Sequence changes in a minibinder against a DUF6705 domain-containing protein

The site on this DUF6705 domain-containing protein mixes aromatic rings with acidic and basic side chains across strands and glycine-containing loops. A binder has to cover the nonpolar surfaces while providing partners for the polar groups it takes out of water.

Target sequence: MKNIIYINLLVIGLTLSCKAQSPIVSLDAPTTTPSGAYLKDLNNELDKFEGTWIFTEGTITFTITLEKKEMVYDGFKYYSDELFGAYSYTTNGVEIVNTFPLITETETDLDNTNIGGNYIIPNNLYVACDDCAPDERRVKLYFSDPERPYLSVSTVLRYIQDGNVPGQDEQITATIFPHGGMLPDENSPSTIRVPYGEYLMVKE

Starting minibinder, 83 residues: MRKVEIVVILNHKKQVGPDRLVLDVELPDGEPAELEFERNGDEYRARDLNTGERYEVDAEMFERLLKIPSRNIRVTLEVTELD

Structure prediction before any mutation:
Amino acid sequence: MKNIIYINLLVIGLTLSCKAQSPIVSLDAPTTTPSGAYLKDLNNELDKFEGTWIFTEGTITFTITLEKKEMVYDGFKYYSDELFGAYSYTTNGVEIVNTFPLITETETDLDNTNIGGNYIIPNNLYVACDDCAPDERRVKLYFSDPERPYLSVSTVLRYIQDGNVPGQDEQITATIFPHGGMLPDENSPSTIRVPYGEYLMVKE
Amino acid sequence: MRKVEIVVILNHKKQVGPDRLVLDVELPDGEPAELEFERNGDEYRARDLNTGERYEVDAEMFERLLKIPSRNIRVTLEVTELD
Repeated sequence: MKNIIYINLLVIGLTLSCKAQSPIVSLDAPTTTPSGAYLKDLNNELDKFEGTWIFTEGTITFTITLEKKEMVYDGFKYYSDELFGAYSYTTNGVEIVNTFPLITETETDLDNTNIGGNYIIPNNLYVACDDCAPDERRVKLYFSDPERPYLSVSTVLRYIQDGNVPGQDEQITATIFPHGGMLPDENSPSTIRVPYGEYLMVKE
Repeated sequence: MRKVEIVVILNHKKQVGPDRLVLDVELPDGEPAELEFERNGDEYRARDLNTGERYEVDAEMFERLLKIPSRNIRVTLEVTELD
């Protein structure tokens, strides 16, 4: 009788301890990853882009501010770490676009922003990069002009220079490029107000 | 008819009307695609605008798509292949 009771309690305990908890995996984990998993920034691939980054050339100032939000539910299957933020673009003393006041909170932890995401580019081939190492990892983010929401645009971030060396500025590049898309009508602007191209940015 | 999961990279969500949206995505093979989702009465449909391939979706999937903002992330779409 005692041995049967201990065996039953052990079996119950084993089944309870064998209940799976949601795994914590990398941002680019395979598509076979179980539902409810946490796709985490395990290797500081997003962390290093947090902060305020500034491009200046002549009268142009382009500013991007990024923050990481942790364990955001995607609305479908996974929790993940994501970058989000805002940007501004000024030329000739005139602010052309500023998305900082446009950020709105949501009840789903998925803030409405004009720049954000967590897609890891694992090589130099997808979104071709002639001066990247073959296995250089990059971050691709959504990028939007709030007055031209019909234009599909992305930015790819590269971490260029570490700021831990005295006398060295921390630097990234942000490359802004379109995916295309149809215009609402012939008179609609066909480009966003931030010019496409590569911007070498210095951390504020 | 077969239920499948399609994992895409979401680049942009375009709200075309109250009952119609288009996702600008990258498919698992890396190819770009535009996926149109439409609600018509009790019917919920999806279509690949490039290939013409058609799917059914349930109401819950469509409602989730209406609520998400555009962001560059992985998205898992549950759809039903038609014959």

The structures and the effects of each sequence change are inferred from computation, not measured. Each step mutates the template, the best binder so far, which stays in place unless a variant improves on it.

Step 1. E26D+R64W+P69V alters a strand, a helix and a loop. Binder Glu26 contacts target Tyr126 and Lys140, Arg64 rests on target Phe76, and Pro69 lies against target Leu110 and Asn112. The variant's predicted binding underperforms the template's. Binder Asp26 keeps its salt bridge to target Lys140 but loses Tyr126, and binder Val69 makes little contact. Binder Trp64 covers target Phe76 while binder Leu65 and Ile68 leave it. Any of these losses could contribute.

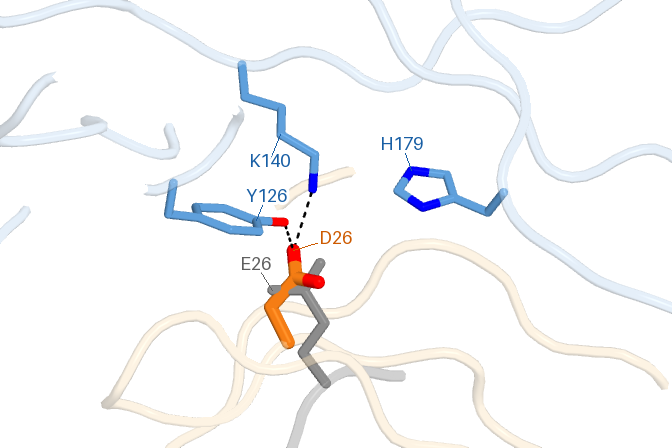
E26D near target Tyr126, Lys140 and His179, with the old side chain gray, the new one orange and target residues blue. The close-ups each come from a single predicted structure, whose polar contacts are dashed; only those that persist from model to model count as bonds in the text.

Step 2. I9L+I68L+R71V replaces isoleucines lying on target Tyr119 and Phe76, and a loop arginine that pairs with target Glu82 and hydrogen-bonds to the Asp74 backbone. Judged against the template, the combination confers greatly diminished predicted binding. The variant cannot be placed reliably on the target. Losing the arginine's polar bonds is a plausible cause, although it is not tested alone.

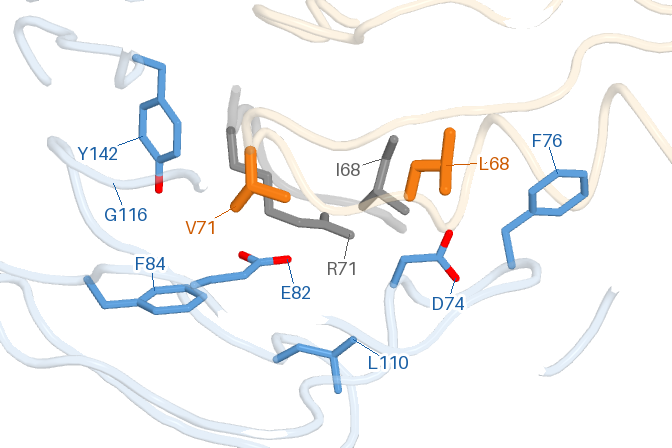
R71V and I68L near target Asp74, Phe76, Glu82 and Leu110.

Step 3. N72E changes a loop residue that hydrogen-bonds to target Lys140 and pairs its backbone with those of target Gly116, Asn118 and Tyr119. One would expect the variant to bind about as tightly as the template. Binder Glu72 preserves the backbone pairing and forms a salt bridge with target Lys140, which loses its bond to binder Asn11. Gain and loss may cancel.

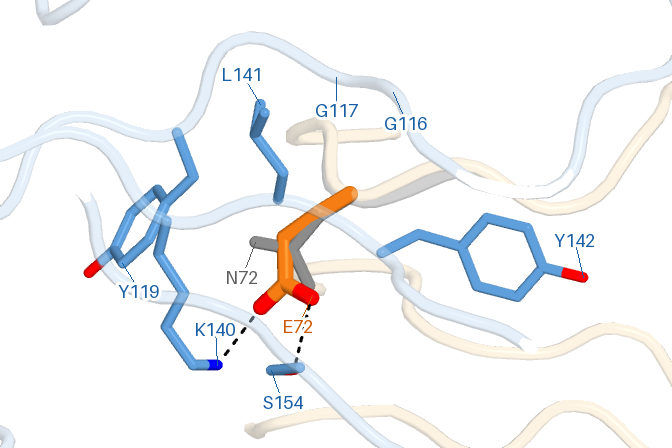
N72E near target Gly116, Tyr119, Lys140 and Ser154.

Step 4. P69I replaces the loop proline beside target Leu110 and Asn112. This mutation strongly disfavors predicted binding, and no dependable bound arrangement emerges. Proline restricts backbone rotation, so it may hold the binder's loop in a shape that isoleucine cannot maintain.

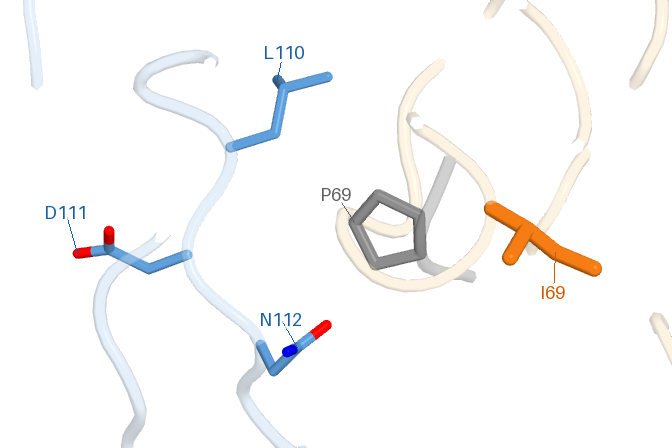
P69I laid onto the earlier design's pose, near target Leu110, Asp111 and Asn112.

Step 5. H12V changes a first-strand histidine that touches target Tyr142 and Ser152 and hydrogen-bonds to the Pro149 backbone. The variant's modelled binding falls far below the template's, and its position on the target is uncertain. Valine's shorter reach and lack of a polar group are likely reasons.

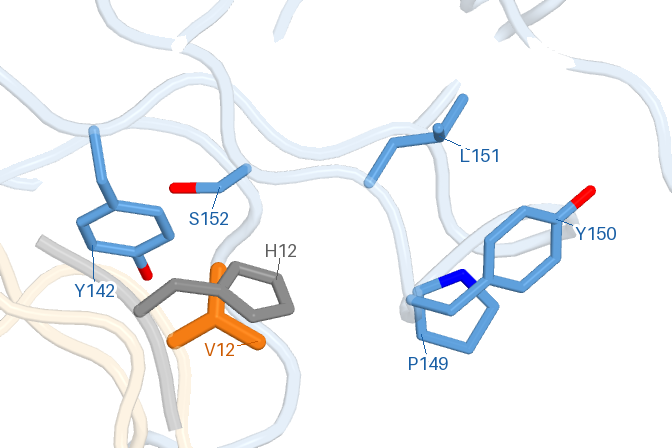
H12V near target Tyr142, Pro149 and Ser152.

Step 6. E5D+I9W+R74K alters strand residues: binder Glu5 pairs with target Lys77, Ile9 meets target Tyr119, and Arg74 contacts target Tyr78 and the Ala29 backbone. Relative to the template, the set confers much weaker computed binding. Binder Asp5 loses the salt bridge, Trp9 stays on target Tyr119, and Lys74 keeps the target Ala29 bond but leaves Tyr78. Binder Asn72 also loses its backbone bond to target Gly116, suggesting a disturbance beyond the mutated positions.

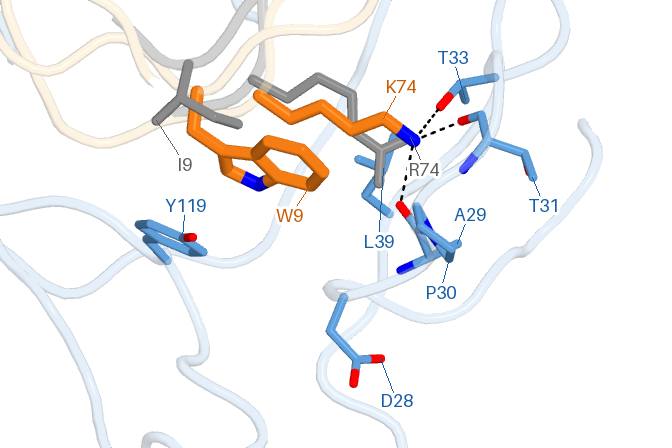
R74K and I9W near target Ala29, Thr31, Leu39 and Tyr119.

Step 7. T76Y enlarges a strand residue resting against target Lys77. The variant is expected to bind about as tightly as the template. Binder Tyr76 adds a hydrogen bond to target Thr33 and contact with target Tyr78, so extra contact here appears to bring little benefit.

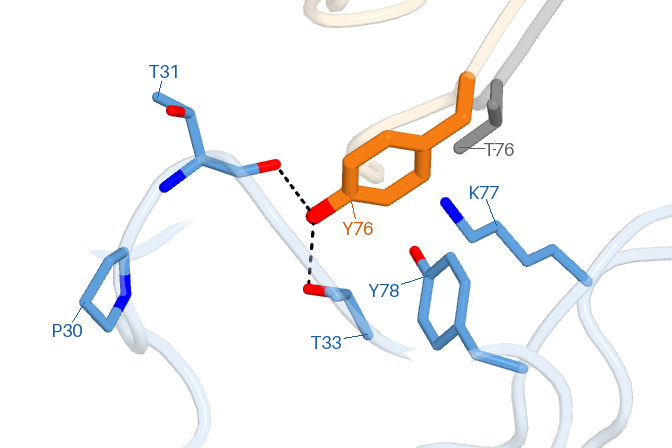
T76Y near target Thr33, Lys77 and Tyr78.

Step 8. K14E reverses the charge of a first-strand residue that only grazes target Tyr150 and Gly181. The mutation disfavors predicted binding. Binder Glu14 settles against target Tyr150, while binder His12 loses contact with target Tyr142. The charge may matter, but these contacts do not clearly explain the decline.

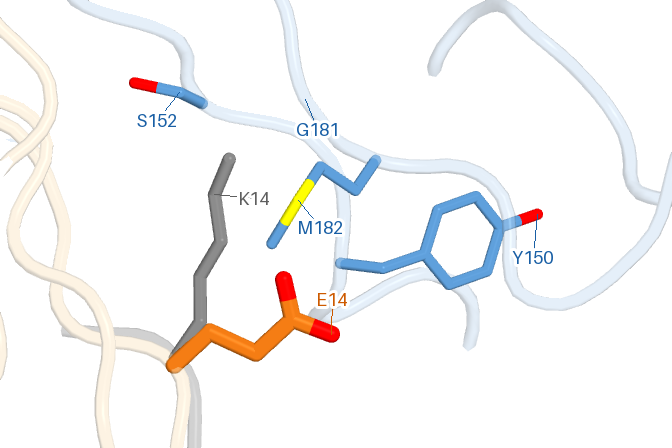
K14E near target Tyr150, Gly181 and Met182.

Step 9. R74M replaces the arginine that lies on target Tyr78 and hydrogen-bonds to the Ala29 backbone. The variant's predicted binding underperforms the template's by a wide margin. Binder Met74 scarcely reaches target Ala29 and Asp74, probably because its uncharged side chain cannot donate a hydrogen bond.

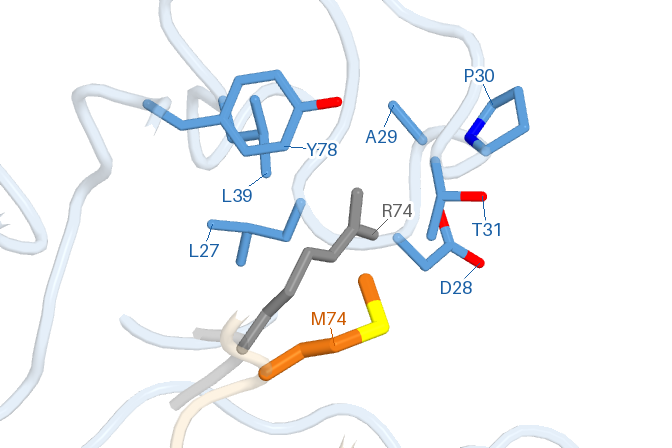
R74M near target Ala29, Leu39 and Tyr78.

Step 10. V7T exchanges a methyl for a hydroxyl on the first strand, against target Thr31. Judged against the template, it confers improved predicted binding and is carried forward. Binder Thr7 touches the same target residue. A polar group may suit this neighbor, but no new contact explains the gain.

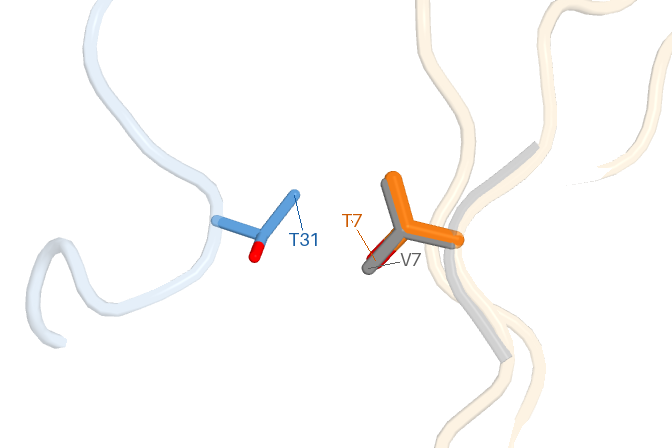
V7T beside target Thr31.

Step 11. I73R puts a charge on a loop residue adjoining target Gly117 and Asn118. One would expect the variant to bind far more weakly than the template. Binder Arg73 instead forms a salt bridge with target Glu82 and bonds to the Asp74 backbone. These are also partners of binder Arg71, so the arginines may compete.

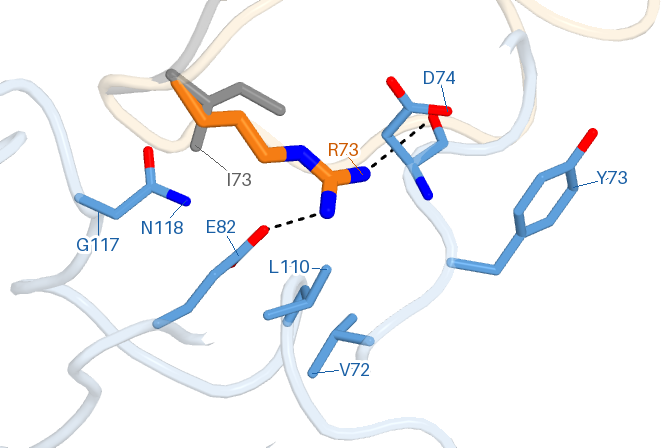
I73R near target Asp74, Glu82, Gly117 and Asn118.

Step 12. R64H changes the helix residue lying on target Phe76. The mutation strongly disfavors modelled binding. Binder His64 still touches the ring and bonds to the target Asp74 backbone, but binder Leu65, Ile68 and Val75 all lose the ring. As with tryptophan in step 1, the nonpolar cluster appears to loosen.

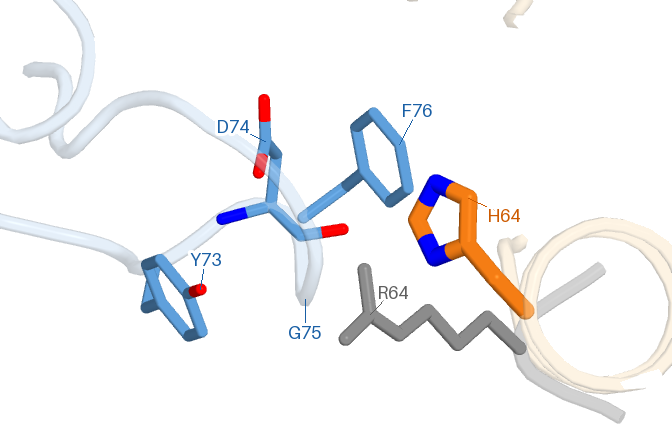
R64H near target Asp74, Gly75 and Phe76.

Step 13. E26D+S70N+N72T alters binder Glu26, which contacts target Tyr126 and Lys140; Ser70, on target Tyr142; and Asn72, against target Lys140, Leu141 and Tyr142. The variant outperforms the template in predicted binding and replaces it. Binder Asp26 and Asn70 retain their partners. Binder Thr72 gives up backbone pairing with target Tyr119 but bonds to the Tyr142 backbone, and binder His12 gains target Tyr150. The loop may fit better, though no single mutation can be credited.

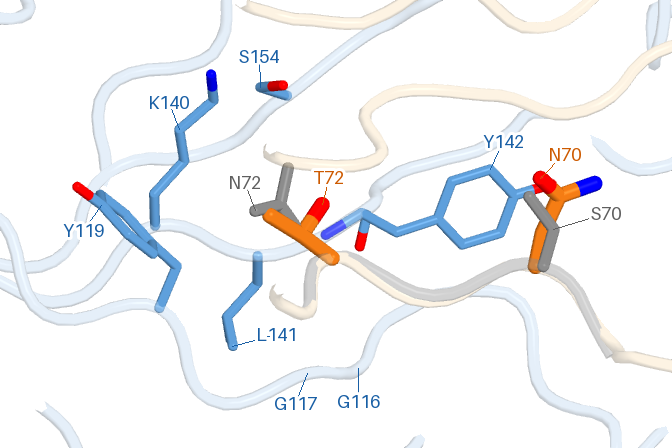
N72T and S70N near target Gly116, Lys140, Leu141 and Tyr142.

Step 14. N11Q+D24N+V75T changes strand residues that respectively bond to target Lys140, bond to target Ser152 and touch target Phe76. Against the template, the set confers diminished predicted binding. Binder Gln11 adds a bond to target Ser154, but Asn24 has no lasting contact and Thr75 trades the ring for a bond to target Asp74. The losses apparently outweigh the additions.

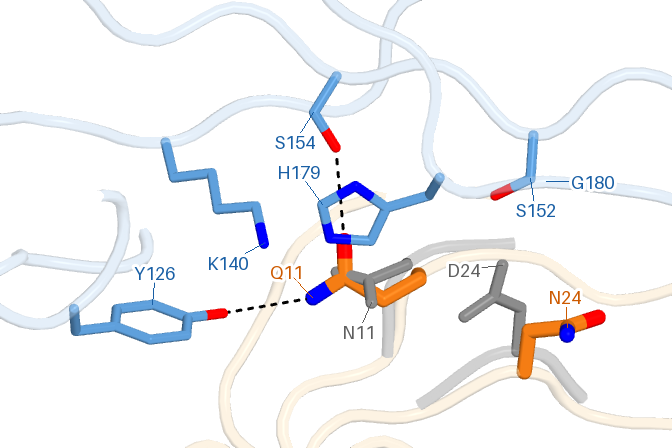
N11Q and D24N near target Lys140, Ser152, Ser154 and His179.

Step 15. T7V restores the original valine at the position touching target Thr31. One would expect binding about as tight as the template's, so binder Thr7 stays. Valine keeps the contact, suggesting that threonine's earlier advantage is modest or depends on the surrounding sequence.

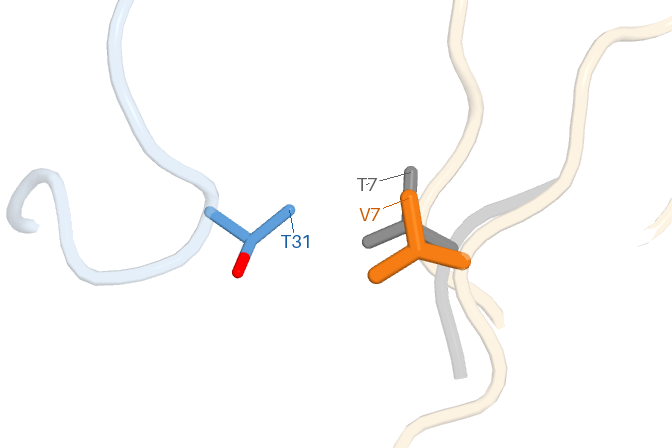
T7V beside target Thr31.

Step 16. I9A+L65E+T72I changes binder Ile9, on target Tyr119 and Tyr126; Leu65, on target Phe76; and Thr72, bonded to the target Tyr142 backbone. Together they strongly disfavor predicted binding, leaving no trustworthy model of the complex. Reduced packing, a charge beside the phenyl ring and a missing hydroxyl could each contribute.

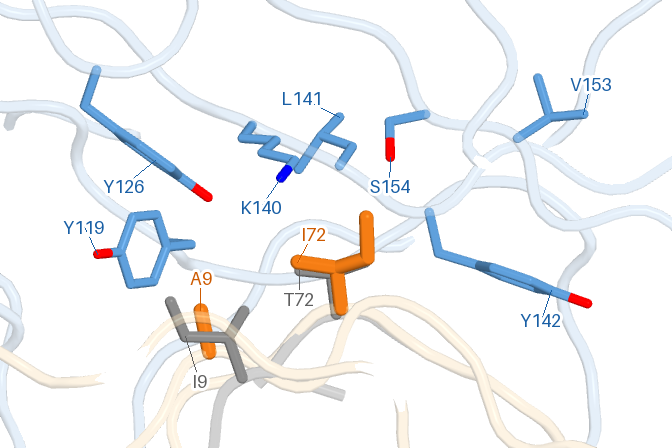
T72I and I9A near target Tyr119, Tyr126, Lys140 and Tyr142.

Step 17. Q15V changes a first-strand residue with no persistent target contact. The variant's predicted binding parallels the template's. Binder Val15 also stays clear of the target, which probably explains the neutral result.

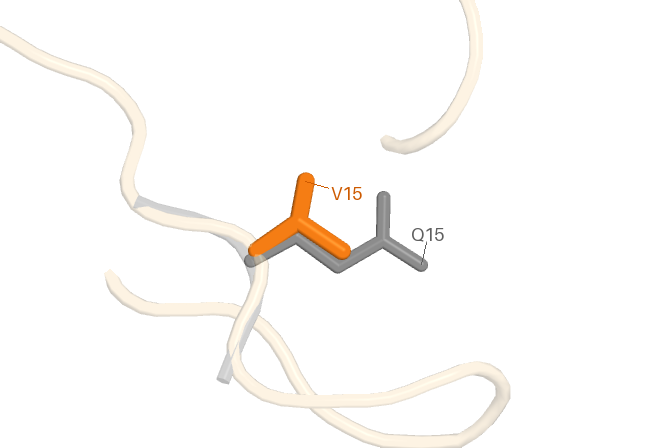
Q15V, with no target residue close enough to be drawn.

The best design is the template from step 13, carrying V7T+E26D+S70N+N72T. It is predicted to bind better than the starting design, and its interface is modelled with confidence.

Final sequence: MRKVEITVILNHKKQVGPDRLVLDVDLPDGEPAELEFERNGDEYRARDLNTGERYEVDAEMFERLLKIPNRTIRVTLEVTELD

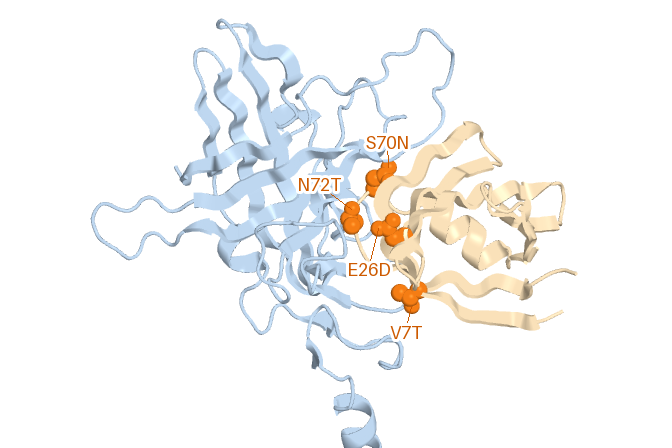
The final complex, with the target pale blue, the binder pale orange and side chains that differ from the start as orange spheres.

The predictions favor a binder that surrounds target Phe76 with its own Met61, Arg64, Leu65, Ile68 and Val75, and lays a nonpolar side chain such as Ile9 against target Tyr119 and Tyr126. In the binder's loop they favor Pro69, isoleucine over arginine at 73, and a polar residue at 72 whose backbone pairs with the target's. Threonine serves best there in the company of binder Asn70 and Asp26.

Among the binder's polar contacts, single mutations most clearly support His12 and Arg74, both hydrogen-bonded to target backbone. The salt bridges from binder Glu5, Asp26 and Arg71 to target Lys77, Lys140 and Glu82 persist, but none is tested alone. Binder positions 7, 15 and 76 tolerate the substitutions tried. The predictions argue against nonpolar replacements at 12 and 74, glutamate at 14, and new contacts that displace the packing around target Phe76.